The target was Modifier of suppressor tRNAs, from Ounavirinae.

Target sequence: MKREINALVKPLTKTQLKAQIDKGGSLDTVYKECRRYGEILYKSDYEYTYTVNFKTNEKVTDLVTEIYISYKDLYWHFELVKGEVKTAGWSINKPAVVDL

Starting nanobody, numbered sequentially along its chain: EVQVVESGGGLVQPGGSLRLSCAASGFTSDSPPLSMGWYRQAPGNQHERVAIIGRNGRTKYPDSVKGRFTISRDNAKNTGYLQMNSLKSEDTAVYYCATLLGTERRDLRDYWGQGTQVTVSS

Computed backbone of the complex, before any changes:
Amino acid sequence: MKREINALVKPLTKTQLKAQIDKGGSLDTVYKECRRYGEILYKSDYEYTYTVNFKTNEKVTDLVTEIYISYKDLYWHFELVKGEVKTAGWSINKPAVVDL
Amino acid sequence: EVQVVESGGGLVQPGGSLRLSCAASGFTSDSPPLSMGWYRQAPGNQHERVAIIGRNGRTKYPDSVKGRFTISRDNAKNTGYLQMNSLKSEDTAVYYCATLLGTERRDLRDYWGQGTQVTVSS
């Protein structure tokens, strides 16, 4: 018996997207949805250096991507480190940083 | 408890300079603020953004202060600064720092200080 899977990918609702953030769901799911359907307002790629051992002053430098997206009447923020979504958040008010 | 505290306001003669500081503390993340901004409000007016700086160091100023005001930040101390030069009477206002904080899984929030008075008078 063969089973054909034809899945329509439907956009998530605002509530479903917020739930991914608020209730420990997939940040990658939110990011991919916002990138597919939203409007990028601000994107910055930069290197960030921080201390990992204060006794030795050992430091690490990571590539960070900071992205702000307008989608579903919200302003979404994503921080990617080495291409992976590390943080995600949203706001009702437009963040001032998007004016940079 | 998140705190944002401005300092450095005062009385100065026209043409003078002041340096404002904005210290953010009381949050559990080692990540520096997403942005820091300076706003001002004079009596009877709406507030005006006079400077903003992002994590990457990019800045923006309105024409009213461009060339006279310089925003900077020290991410290790979670502190921002506003250097104000060539001050004019029209710069008289309460100056507020706004700090945009985000964490791994929360809504973005602006945190505001209580303001510091800047008075430019002969």

Every structure described here, like every gain, loss or tie, was computed rather than measured.

## Step 1: Position 107

The model indicated that glutamate in place of Asp107, in the binder's CDR3, greatly strengthened the interface. Both acids lay against target Trp90, but the surroundings shifted. Binder Leu34, Leu100 and Arg106 gained contacts with target Tyr68, Pro95 and Ile21, respectively, while binder Glu104 and Arg105 gave up some of theirs. The extra methylene may have let the loop settle more favorably. This variant became the baseline, the design on which further edits were made.

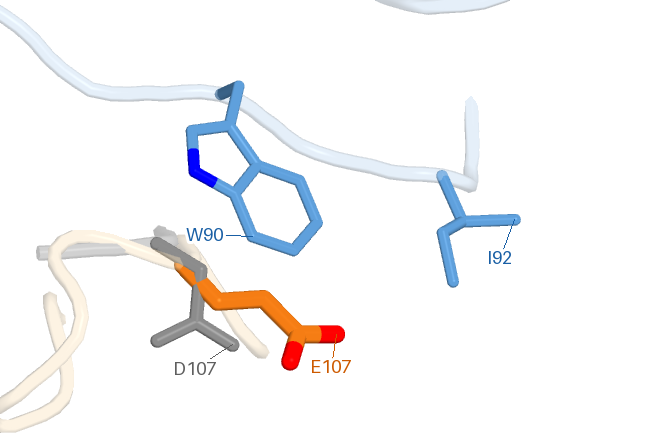
Glutamate (orange) in place of binder Asp107 (gray), with target Trp90 and Ile92 in blue. The close-ups each come from a single predicted structure, whose polar contacts are dashed; some don't hold up in repeat predictions, and the text doesn't count them.

## Step 2: Position 56

With aspartate in place of Asn56, in CDR2, predicted affinity hardly moved. The similarly shaped aspartate kept the hydrogen bonds to target Tyr42 and Ser44 and the contact with Tyr46, adding only some packing against Ser44. The edit was not kept.

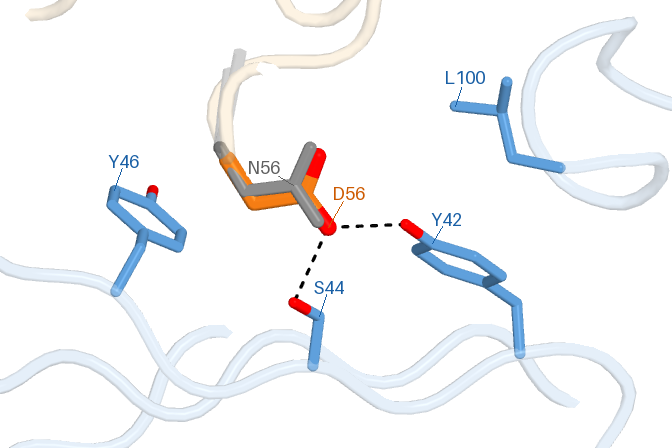
Aspartate in place of Asn56, with target Tyr42, Ser44 and Tyr46.

## Step 3: Position 102

Arginine in place of Gly102, in CDR3, was predicted to benefit binding relative to the baseline. Glycine had made no lasting contact, whereas arginine reached target Thr87. Binder Arg55 also gained a hydrogen bond to target Tyr46, although contacts with target Tyr68, Ser44 and Ser91 were lost. Either the added packing or a less flexible backbone could have accounted for the gain. The edit entered the baseline.

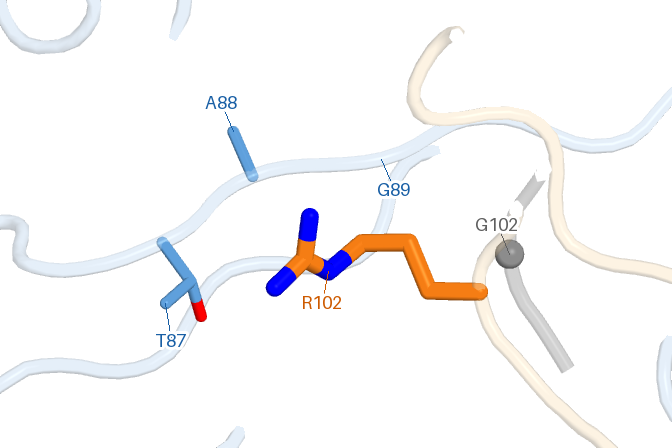
Arginine in place of Gly102, with target Thr87, Ala88 and Gly89.

## Step 4: Position 34

Against the baseline, glutamine in place of Leu34, in CDR1, lost on predicted binding. Both residues touched target His77, while binder Leu108 exchanged its packing against target Gly89 for a backbone hydrogen bond to Ser91. A polar amide probably suited the surface around the histidine ring less well than a branched hydrocarbon. Leucine stayed.

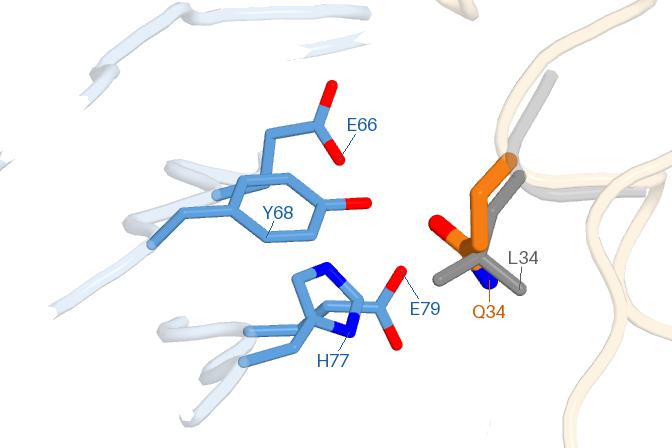
Glutamine in place of Leu34, with target Glu66, Tyr68, His77 and Glu79.

## Step 5: Position 55

For lysine in place of Arg55, in CDR2, the computed verdict was no real difference. Lysine preserved the salt bridge to target Glu79 but lost arginine's packing and hydrogen bond with Tyr46. Hydrogen bonds regained elsewhere, to target Ser44 and Ser91, may have compensated. The baseline kept arginine.

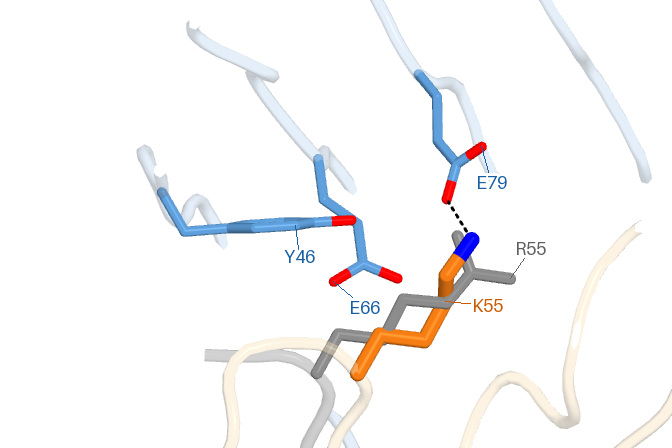
Lysine in place of Arg55, with target Tyr46, Glu66 and Glu79.

## Step 6: Position 105

The variant with lysine in place of Arg105, in CDR3, had a predicted affinity similar to the baseline's. Each side chain only grazed target Asp22 and Trp90, so exchanging one long cation for another apparently disturbed little. The edit was set aside.

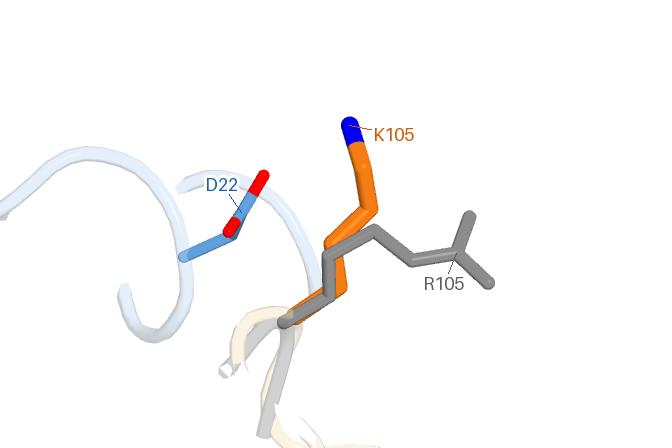
Lysine in place of Arg105, with target Asp22.

## Step 7: Position 32

According to the model, aspartate in place of Pro32, in CDR1, left the interface about as strong as before. Proline had no stable partner, and aspartate formed a hydrogen bond to target Tyr48. Elsewhere, a bond to target Ser44 returned and one to Tyr46 disappeared. The new bond may only have repaid the cost of drawing a carboxylate away from water. Proline was retained.

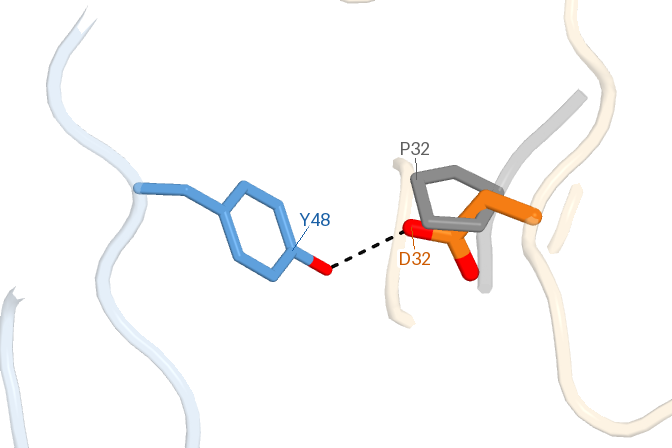
Aspartate in place of Pro32, with target Tyr48.

## Step 8: Position 56

With glycine in place of Asn56, the binder's computed affinity held roughly steady. In this baseline, asparagine merely brushed target Tyr42, Ser44, Asp45 and Tyr46, so there was probably little to lose. Glycine kept a faint contact with Tyr46, and binder Arg55 lost its hydrogen bond to that residue. The baseline was unchanged.

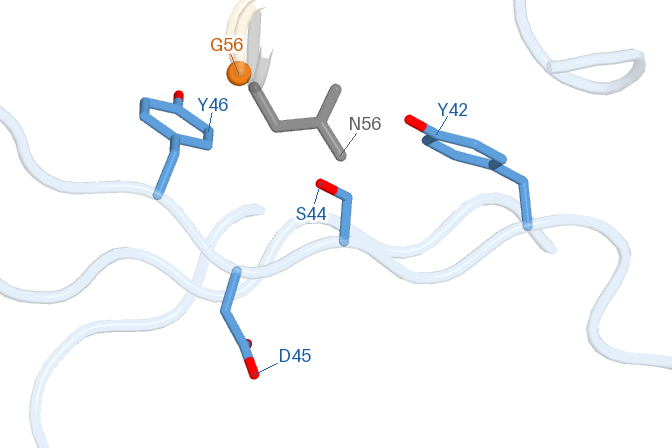
Glycine in place of Asn56, with target Tyr42, Ser44, Asp45 and Tyr46.

## Step 9: Position 100

Asparagine in place of the binder's Leu100, in CDR3, was predicted to be about neutral for binding. Leucine had sat loosely beside target Tyr68, Pro95 and Val97, and asparagine made no persistent contact. Those light touches seemed to contribute little. The edit was not carried forward.

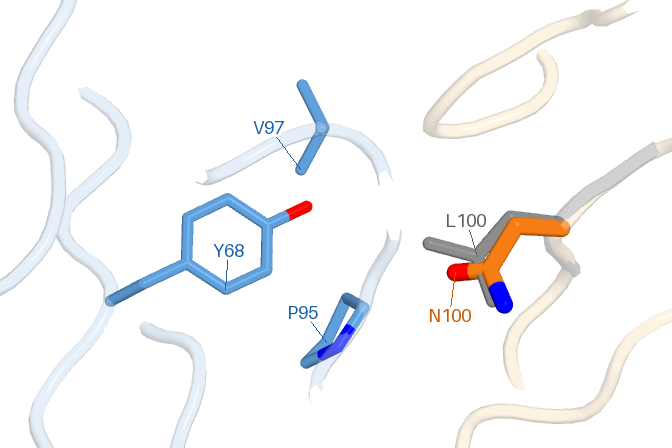
Asparagine in place of binder Leu100, with target Tyr68, Pro95 and Val97.

## Step 10: Positions 54 and 105

Alanine in place of Gly54, in CDR2, together with glycine in place of Arg105, lost to the baseline on modelled binding. Alanine added a slight contact with target Tyr42 to those glycine had made with target Val97 and Leu100, while position 105 remained marginal. The salt bridge from framework Arg49 to target Asp99 disappeared, as did the packing of binder Leu108 against target Gly89. New contacts with target Tyr48, Tyr68 and Glu66 evidently did not compensate. Neither edit was tested alone, so the loss could not be assigned to one, and both were dropped.

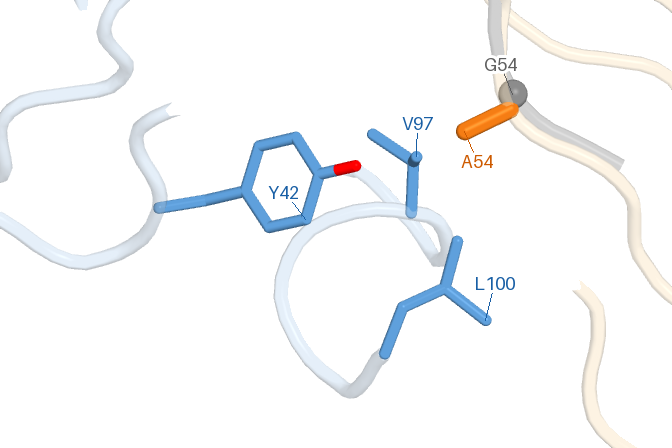
Alanine in place of Gly54, with target Tyr42, Val97 and Leu100.

## Step 11: Position 54

The model indicated that tryptophan in place of Gly54 severely weakened the interface. Glycine had lain just within reach of target Val97 and Leu100. With tryptophan, the complex could not be modelled reliably, so no new contacts could be read. A plausible inference was that the indole ring found no room where the CDR2 backbone approached the target. Glycine stayed.

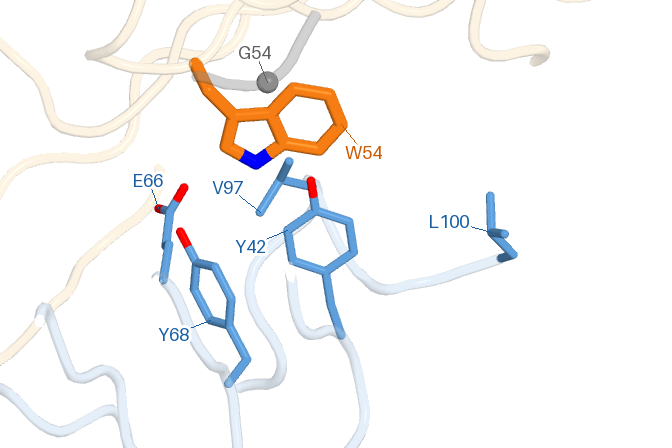
Tryptophan in place of Gly54, with target Tyr42, Tyr68, Val97 and Leu100.

## Step 12: Position 100

With histidine in place of the binder's Leu100, predicted affinity fell sharply. Histidine rested against target Pro95, which leucine had only skimmed, and contacts with target Asp99 and Ser44 were added elsewhere. These contacts did not explain the fall. Since asparagine had been tolerated, the rigid ring was a likelier cause than polarity alone. The edit was rejected.

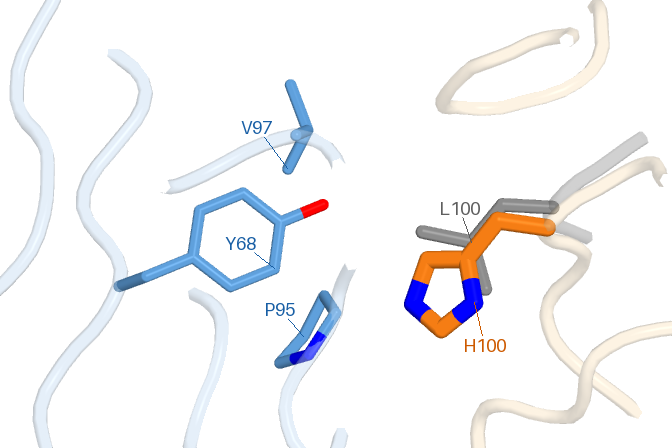
Histidine in place of binder Leu100, with target Tyr68, Pro95 and Val97.

## Step 13: Positions 56 and 107

For aspartate in place of Asn56 combined with glutamine in place of Glu107, the prediction was no appreciable difference. Aspartate turned loose contacts into hydrogen bonds with target Tyr42 and Ser44, and binder Arg58 engaged target Tyr42 and the backbone of Lys43. Glutamine lay against target Trp90 as glutamate had. This suggested that length mattered more than charge at position 107, although the edits could have offset each other. Neither was kept.

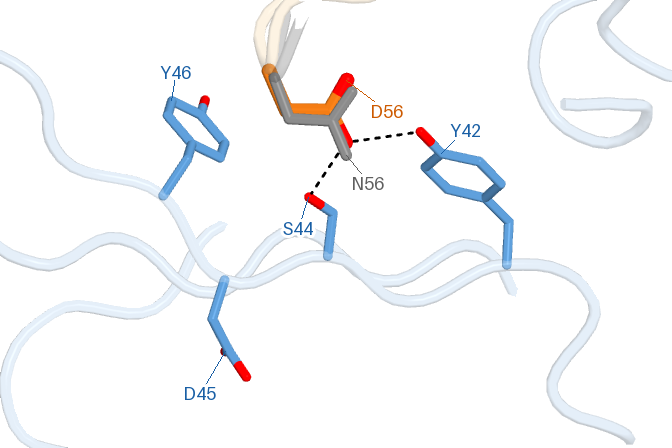
Aspartate in place of Asn56, with target Tyr42, Ser44, Asp45 and Tyr46.

## Step 14: Positions 55 and 102

The variant with glutamine in place of Arg55 and serine in place of Arg102 was close to the baseline in expected affinity. Glutamine kept the packing and hydrogen bond with target Tyr46 but lost the salt bridge to Glu79. Serine made no lasting contact with target Thr87, and binder Leu108 regained a backbone hydrogen bond to target Ser91. Neither arginine therefore seemed indispensable, and the earlier gain at position 102 may have owed something to simply replacing glycine. The baseline stood.

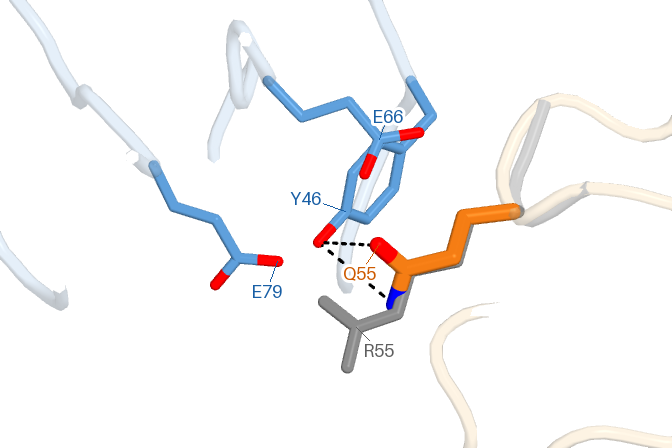
Glutamine in place of Arg55, with target Tyr46, Glu66 and Glu79.

## Step 15: Position 56

In the model, aspartate in place of Asn56, now alone on the baseline containing Arg102, left the strength of the interface essentially intact. Where asparagine had made only glancing contacts, aspartate hydrogen-bonded to target Tyr42 and rested against Ser44. Binder Arg58 again engaged target Tyr42 and Lys43. The extra polar contacts brought no evident advantage, perhaps because water served these groups equally well, and the edit was not adopted.

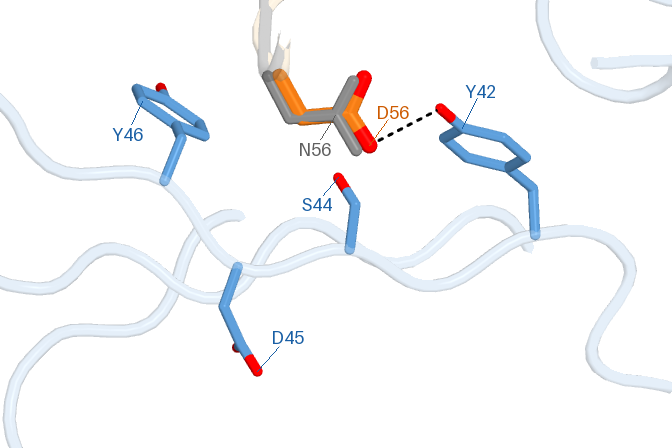
Aspartate in place of Asn56, beside target Tyr42, Ser44, Asp45 and Tyr46.

## Step 16: Positions 56 and 106

With glycine in place of both Asn56 and Arg106, predicted affinity rose. In CDR3, position 106 lost its packing against target Ile21 but kept its backbone hydrogen bond to the backbone of Trp90. Gly56 behaved as in step 8, lightly touching target Tyr46 while binder Arg55 lost its hydrogen bond there.

Because Gly56 alone had been neutral on the same baseline, the gain probably came from Gly106, by itself or in combination. Glycine may have eased the backbone geometry needed to pair with the target strand, or removed an awkwardly placed charge. Both edits entered the baseline.

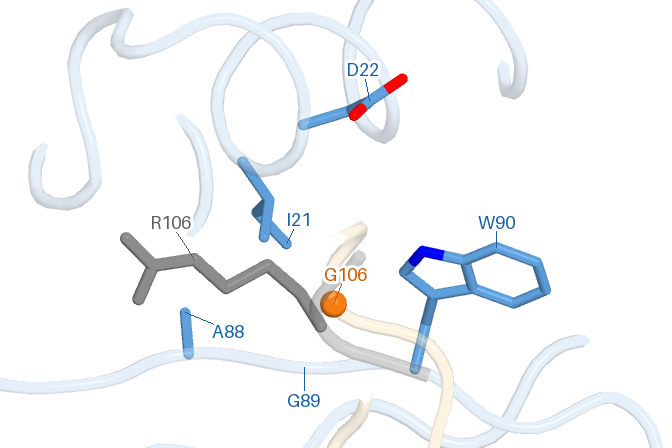
Glycine in place of Arg106, with target Ile21, Asp22, Gly89 and Trp90.

## Step 17: Position 109

Valine in place of Arg109, in CDR3, was predicted to be roughly neutral relative to the new baseline. Neither residue made sustained contact with the target, which was consistent with that result. Elsewhere, binder Arg58 shifted its packing from target Leu100 to Ser44. The edit was not kept.

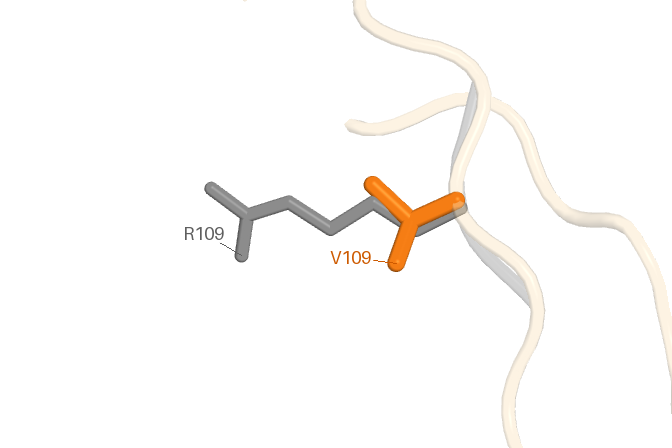
Valine in place of Arg109, with no target residue near enough to be drawn.

## The resulting design

The best variant was that of step 16, predicted to bind far better than the starting nanobody. It carried glutamate in place of Asp107, arginine in place of Gly102, and glycine in place of both Asn56 and Arg106.

Final sequence: EVQVVESGGGLVQPGGSLRLSCAASGFTSDSPPLSMGWYRQAPGNQHERVAIIGRGGRTKYPDSVKGRFTISRDNAKNTGYLQMNSLKSEDTAVYYCATLLRTERGELRDYWGQGTQVTVSS

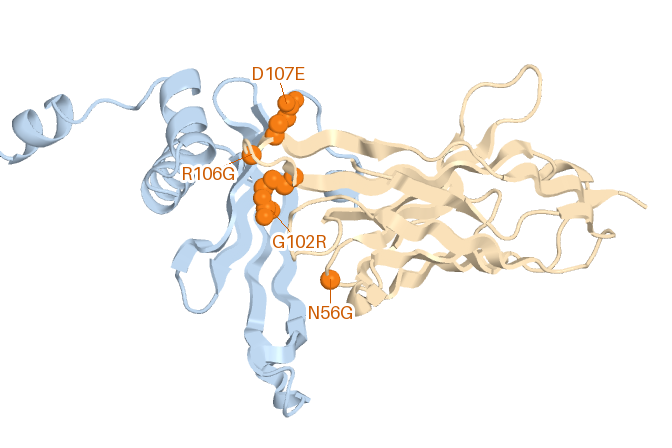
The whole final complex, with the target in pale blue, the binder in pale orange and the side chains that differ from the start as orange spheres.

## What the predictions favored

In the confidently modelled final complex, CDR3 lay along the target strand from Thr87 to Ser91. Binder Gly106 and Leu108 paired with the backbone of target Trp90, and the leucine also packed against target His77, Gly89, Trp90 and Ser91. Here the predictions favored glycine over arginine at 106, a side chain of glutamate's length at 107, and arginine over glycine at 102, where serine also served in a double edit. Binder Arg105 formed a salt bridge with target Asp22.

The other loops supplied nonpolar packing, with Leu34 against target His77 and the unvaried Ile52 against target Ala96 and Val97. Binder Ser35, Arg58 and Lys60, also unvaried, met the target's C-terminal stretch. Position 55 accepted long polar side chains that reached target Tyr46, Glu79 or both, whereas added hydrogen bonds at 32 and 56 brought no predicted gain.

The predictions disfavored a polar amide at binder position 34, histidine at 100 and bulk at 54, where glycine was the safest choice. Overall, they favored backbone pairing with the target strand and side chains sized to their sites over the mere addition of contacts.